# Editing a minibinder against a bacterial GIY-YIG domain-containing protein

How do you grip a surface that mixes aromatic rings, exposed backbone and positively charged side chains? Each asks for different chemistry, and a small helical binder must meet them at close quarters. That is the problem posed by this site on our target, a bacterial GIY-YIG domain-containing protein.

The target sequence: MKEYFVYILTNQNNKVMYIGVTNDLNRRIIEHKSKSIPGFTRQYNVDKLVYFESTPDINSAIAREKQLKGWKRSKKDALINAYNPDWNELANLLSP

Our starting binder: SLLARFRSMFDDALAAYRRARETGSDFDPDALDIILQAIQDHLDELSPEDARAFRELMAVYDERGGKPIEALYQEGLRILDEIEARQ

Backbone model:
Amino acid sequence: MKEYFVYILTNQNNKVMYIGVTNDLNRRIIEHKSKSIPGFTRQYNVDKLVYFESTPDINSAIAREKQLKGWKRSKKDALINAYNPDWNELANLLSP
Amino acid sequence: SLLARFRSMFDDALAAYRRARETGSDFDPDALDIILQAIQDHLDELSPEDARAFRELMAVYDERGGKPIEALYQEGLRILDEIEARQ
Repeated sequence: MKEYFVYILTNQNNKVMYIGVTNDLNRRIIEHKSKSIPGFTRQYNVDKLVYFESTPDINSAIAREKQLKGWKRSKKDALINAYNPDWNELANLLSP
Repeated sequence: SLLARFRSMFDDALAAYRRARETGSDFDPDALDIILQAIQDHLDELSPEDARAFRELMAVYDERGGKPIEALYQEGLRILDEIEARQ
């Protein structure tokens, strides 16, 4: 069965957010982290995984990504606070 | 500041795009999306006029009409120039 993920990344101080969709969350997070450049933190260090959810339906995943992108920041914060109140890095949950 | 953060993101992305084009290397397709999502998160901190300008840029980006990516970076910087001129 195929699985699709909608996810939220932040930079280290949680001020910049990125929302994406993928069929391979671990590979995608590794890609985001590989673009981090020492001394160049604002644009390319949006690589801390703070939220994800999955669905077997690609159309649902795309619709959810679009929905989240349309939310005010405070509503995205509330979603993250409900599931990851400490805003911990979640990429470790994806390790083999 | 917020506007300085946006400007830095656009400047860096445009420079990276131009370098990739000059060297024939791959350009990061996520860079503009990251910038626009950051702006979306802070639209309520902008005047209605400034927010509208960025929403129009976002709408052009969403149309996926094959629009030149460099033109979108330049338009973002132009919007920032206009905002700063009004300060």

Every structure and binding effect here is computed rather than measured.

## D12A/A38Q/D41S

Predicted binding after D12A/A38Q/D41S is much stronger. On binder helix 2, A38 only grazes target V16, whereas Q38 packs against it and hydrogen-bonds to the backbone of target K15 and M17. Binder S41 trades the aspartate's salt bridge to target K76 for a hydrogen bond, still rests against target R73, and adds a backbone-to-backbone hydrogen bond with it. On helix 1, A12 keeps the contact with target F40 without putting a charge beside the ring.

Nearby, binder H42 and D44 now meet target R73 and K72, respectively. Backbone recognition plausibly helps, though no single edit can take the credit. We carry all three forward.

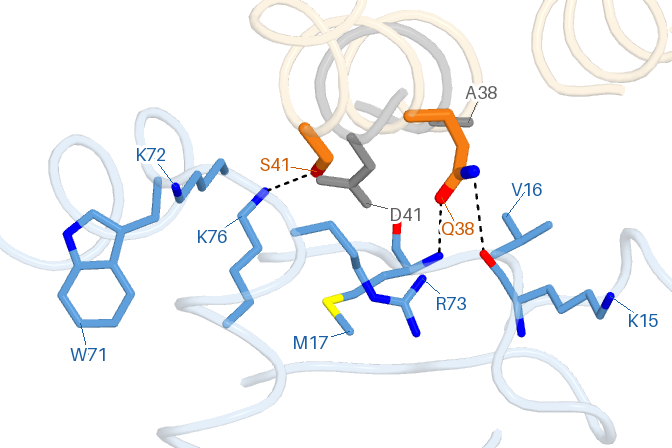
D41S and A38Q near target K15, V16, M17, R73 and K76, with old side chains gray, new ones orange and target residues blue. Only one of the repeated predictions is pictured each time, with dashes for its possible hydrogen bonds; the text goes by what most predictions agree on, which may be fewer bonds.

## D30P

Our model estimates that D30P greatly diminishes binding. Binder D30 forms salt bridges with target R28 and K35, while the mutant cannot be placed reliably. Proline restricts the backbone and may disturb helix 2. We keep D30.

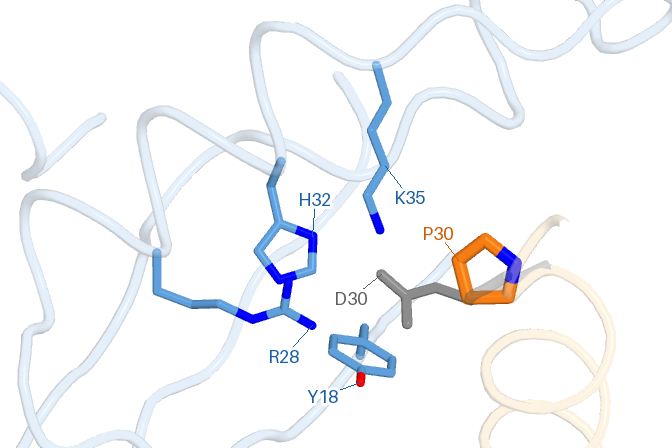
D30P laid onto the earlier design's pose, near target Y18, R28 and K35.

## A12L/A13V/R19Q/A31N

For A12L/A13V/R19Q/A31N, we compute far weaker binding. The three binder alanines all lie against target F40, while binder R19 just brushes target P38 and G39. No dependable complex emerges for the mutant. Larger side chains probably crowd the ring, although we cannot separate the edits, and we keep none.

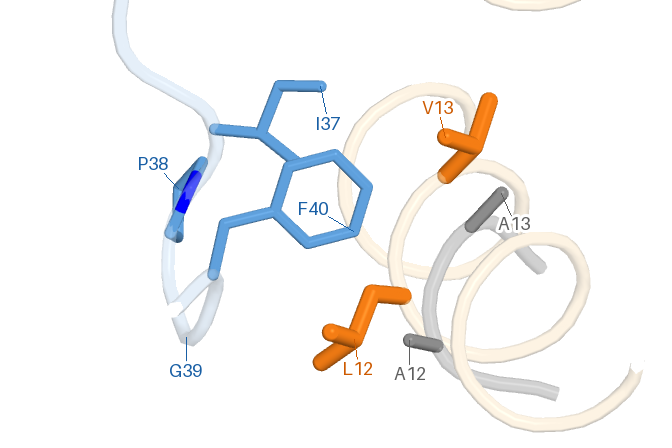
A12L and A13V beside target I37, P38, G39 and F40.

## D30E

If the binder takes on D30E, its predicted engagement with the target is preserved. Glutamate makes the same salt bridges to target R28 and K35, so its extra reach seems to add nothing. D30 stays.

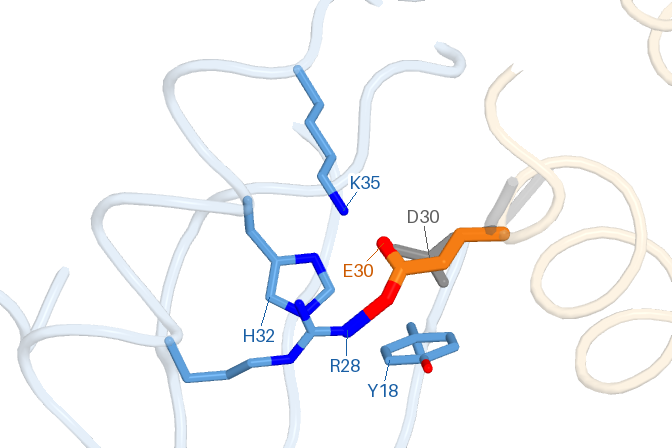
D30E near target R28, H32 and K35.

## D33R

Modelled binding after D33R deteriorates sharply. D33, on binder helix 2, packs against target Y18 and hydrogen-bonds to it; with arginine, the binder's placement is uncertain. A long, positive side chain may sit poorly near target R28 and K69. We drop the edit.

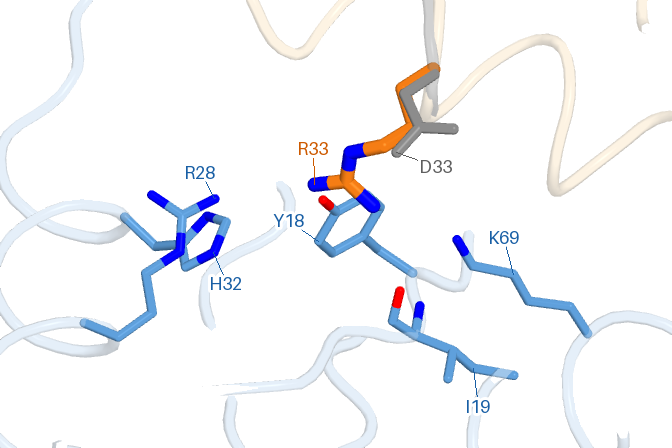
D33R laid onto the earlier design's pose, near target Y18, R28 and K69.

## S8Y/A16V/D33Y

Binding after S8Y/A16V/D33Y is predicted to be much weaker. Binder S8 and D33 hydrogen-bond to target Y44 and Y18, respectively, and binder A16 skims the target loop at I37 to G39. The mutant has no trustworthy bound structure. Each edit adds bulk, so crowding is a reasonable guess. None is kept.

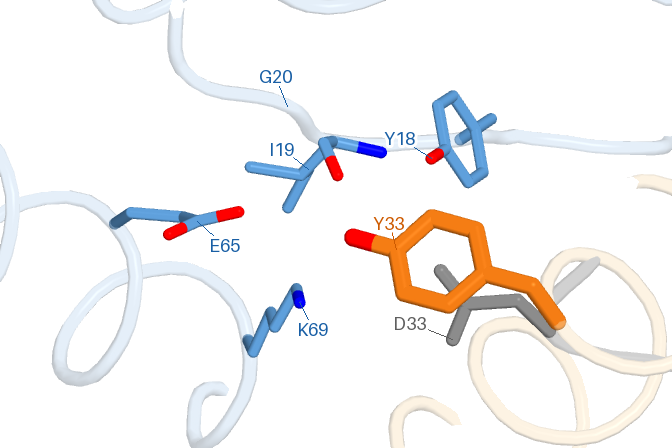
D33Y laid onto the earlier design's pose, near target Y18, I19 and K69.

## R5F

Our model estimates that R5F boosts binding. On binder helix 1, R5 holds a positive charge close to target K15. Phenylalanine instead packs against K15 and its neighbour V16, presumably exchanging repulsion for nonpolar contact. Remember that lysine offers a hydrocarbon stem as well as a charge. Binder M9 also shifts from target V16 to F40, where binder I35 joins it. This mutant becomes the best design so far.

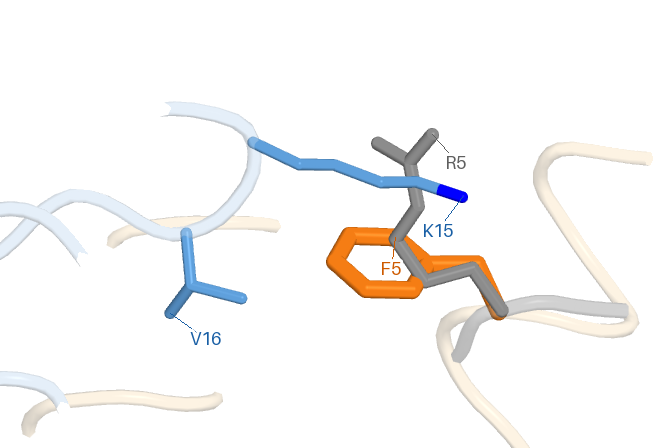
R5F beside target K15 and V16.

## D30S/D33L/Q37W

The computation for D30S/D33L/Q37W gives far weaker binding. Beforehand, binder D30 pairs with target R28, and binder D33 hydrogen-bonds to target Y18. Binder Q37 nestles against target Y18, I19 and K69, hydrogen-bonding to the I19 backbone. Afterwards, no convincing arrangement appears. Lost polar contacts or tryptophan's bulk could be responsible, and we discard all three edits.

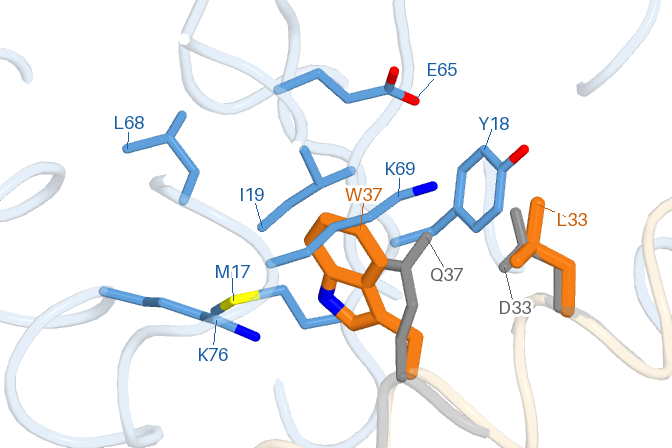
Q37W and D33L laid onto the earlier design's pose, near target Y18, I19 and K69.

## S41W

With S41W, we expect engagement with the target to be severely impaired. Binder S41 hydrogen-bonds to target K76 and meets target R73 backbone to backbone. The mutant cannot be positioned with confidence, perhaps because so close an approach leaves no room for an indole ring. Serine stays.

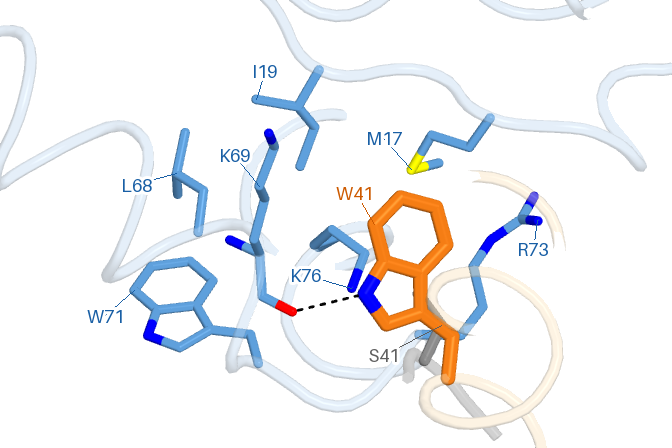
S41W among target K69, W71, R73 and K76.

## Q37I

Predicted binding after Q37I falls steeply, and the bound arrangement becomes uncertain. Isoleucine offers nonpolar surface, but its side chain cannot replace glutamine's hydrogen bond to the backbone of target I19. This lone edit suggests that the amide and its reach matter, so we retain Q37.

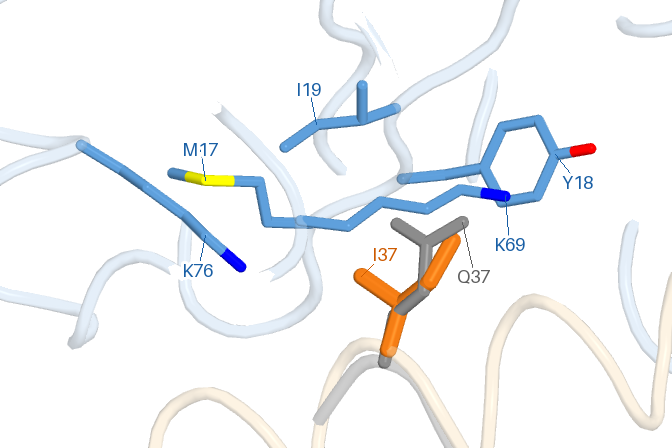
Q37I laid onto the earlier design's pose, near target Y18, I19 and K69.

## A12Y/Q37D/S41D

Computed binding after A12Y/Q37D/S41D is much weaker. Yet the new contacts look attractive: binder Y12 extends beyond target F40 to G39 and Q43, while binder D37 and D41 form salt bridges with target K69 and K76, respectively.

Now consider what goes. D37 still bonds to the target I19 backbone but lacks glutamine's packing, and D41 loses the backbone bond to target R73. Binder F5, A13 and H42 also lose packing contacts. Salt bridges apparently cannot make up for a poorer fit, and we set this mutant aside.

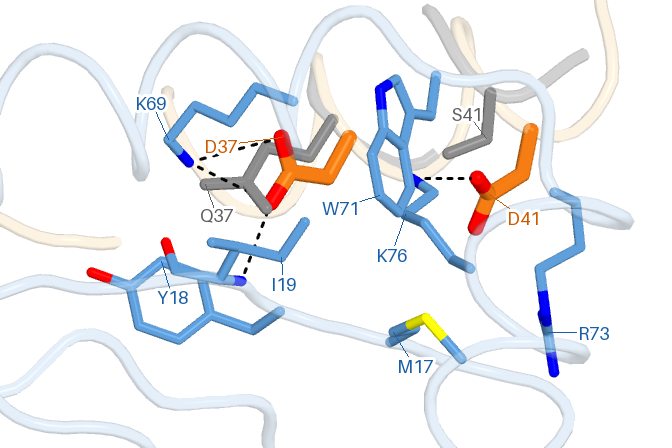
Q37D and S41D near target I19, K69, R73 and K76.

## D30T

Our model estimates that D30T leaves binding about the same. Threonine gives up the salt bridge to target R28 and only grazes target Y18, K35 and T41. That bridge thus seems dispensable, which points to backbone strain as proline's likelier problem. We continue with D30.

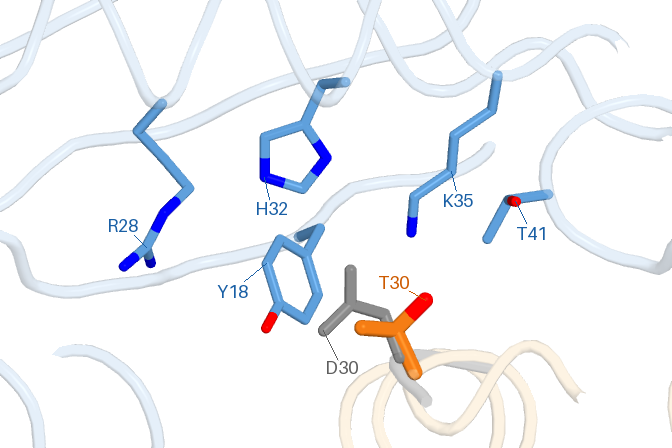
D30T near target Y18, R28, K35 and T41.

## D30I/I39V/I69L/A71E

For D30I/I39V/I69L/A71E, we compute tighter binding. Binder I30 swaps the salt bridge with target R28 for packing against target Y18, a natural partner for a nonpolar side chain. Binder F27 gains contact with target I37, while binder M9 and I34 leave target F40.

Position 39 on binder helix 2 and positions 69 and 71 on helix 4 make no lasting target contact before or after. D30I is therefore the tempting explanation, but the others could act through the fold. All four enter the best design so far.

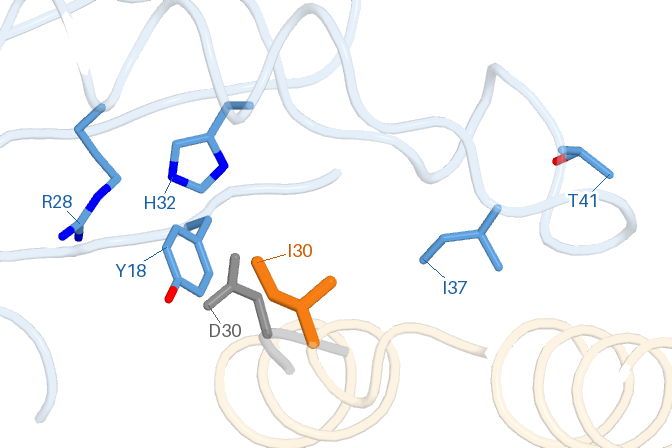
D30I near target Y18, R28 and I37.

## M9V/A31L/Q38M/S41A

If the binder takes on M9V/A31L/Q38M/S41A, its engagement is expected to be greatly impaired. Binder M9 and A31 normally rest against target Y44 and F40, while binder Q38 and S41 hydrogen-bond to the target's M17 backbone and K76. The mutant finds no reliable placement. Removing those polar side chains or crowding F40 could each contribute. We adopt none of these edits.

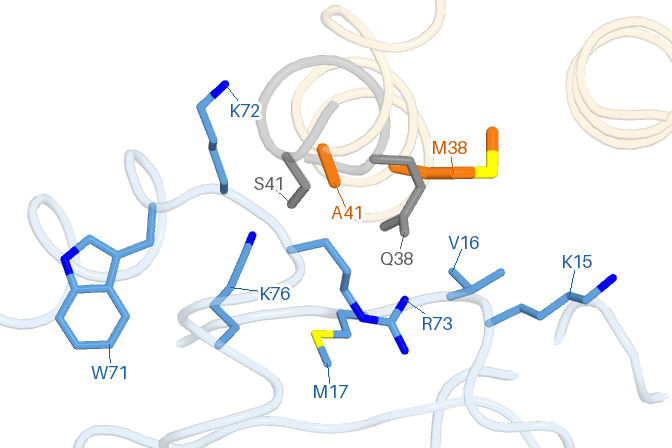
Q38M and S41A near target V16, M17, R73 and K76.

## F27S/I35T/S41A

Modelled binding after F27S/I35T/S41A deteriorates greatly. In a binder loop, S27 loses phenylalanine's contact with target I37, and on helix 2, T35 scarcely reaches target F40, where isoleucine packed. Binder A41 keeps the backbone bond to target R73 but loses the hydrogen bond to target K76. Binder I30 picks up target I37, apparently too little to offset these losses. We leave this mutant behind.

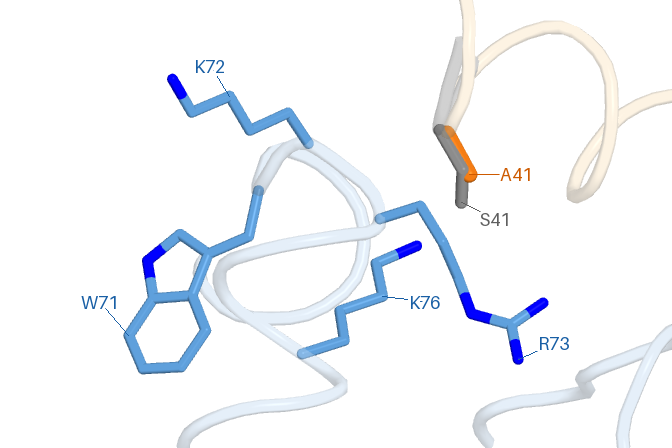
S41A beside target W71, K72, R73 and K76.

## S8G/D26E/Y61K

Predicted binding after S8G/D26E/Y61K is about the same. Glycine removes serine's hydrogen bond to target Y44, while binder positions 26 and 61 have no consistent target contact either way. Binder D33 also loses its contacts with target Y18, hinting that D33R suffers more from what arginine adds than from what it removes. The best design so far stands.

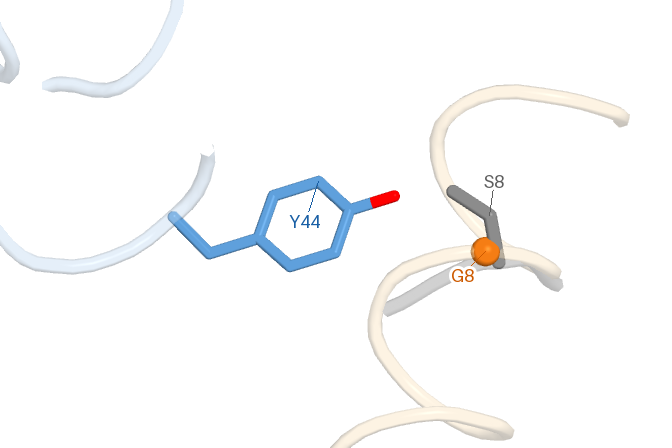
S8G beside target Y44.

## A16R/I35M/Q37F

Our model estimates that A16R/I35M/Q37F sharply diminishes binding. Binder A16 lies against target G39 and F40, binder I35 also meets F40, and binder Q37 bonds to the target I19 backbone. The mutant's position is unresolved. Losing glutamine fits our earlier results, though arginine may also crowd the target loop. We keep none of the three.

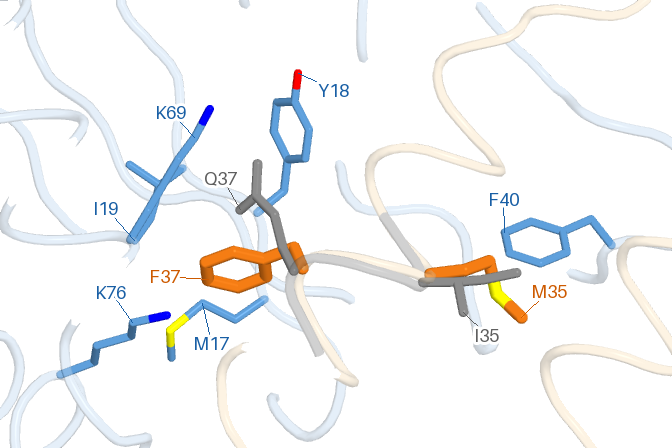
Q37F and I35M laid onto the earlier design's pose, near target Y18, I19, F40 and K69.

## F6L/D62E/Q74E

Computed binding for F6L/D62E/Q74E is essentially unaltered. These positions, on binder helices 1, 3 and 4, make no sustained target contact before or after. Binder M9 regains contact with target V16 without evident benefit, and the edits are not carried forward.

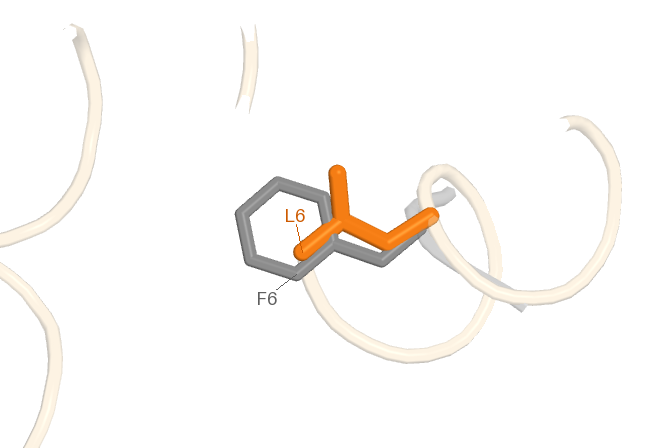
F6L, with no target residue close enough to be drawn.

## What this target wants from a binder

The best design overall carries R5F/A12's founding edit D12A together with D30I/A38Q/I39V/D41S/I69L/A71E. It is predicted to bind far better than the start, with a confidently modelled interface.

Its sequence: SLLAFFRSMFDAALAAYRRARETGSDFDPIALDIILQQVQSHLDELSPEDARAFRELMAVYDERGGKPLEELYQEGLRILDEIEARQ

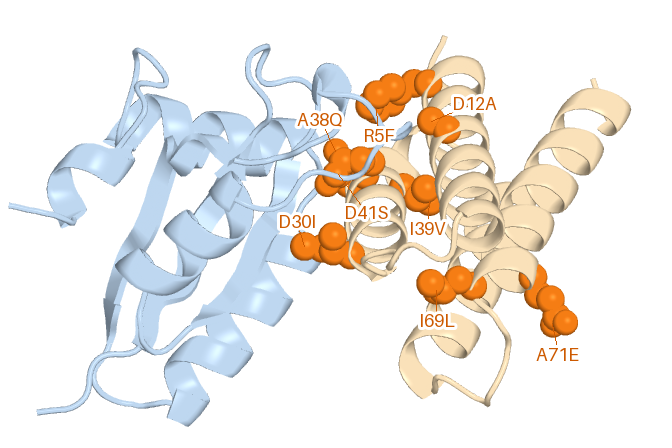
The whole final complex, with the target pale blue, the binder pale orange and side chains that differ from the start as orange spheres.

The predictions favor neutral polar residues where binder helix 2 meets the target backbone: Q37 for target I19, Q38 for target M17, and a small S41 that approaches target R73 and hydrogen-bonds to target K76. Around them, they favor nonpolar packing, with binder F5 on target K15 and V16, binder I30 and I34 on target Y18, and binder F27 on target I37. Target F40 appears best served by binder I35 and alanines at 12, 13, 16 and 31, although that evidence comes from combined edits.

The predictions argue against replacing binder Q37, adding bulk at 41 or at those alanines, and placing proline at 30 or arginine at 5 or 33. For all this site's positive charge, they favor close fit and well-placed hydrogen bonds over extra salt bridges.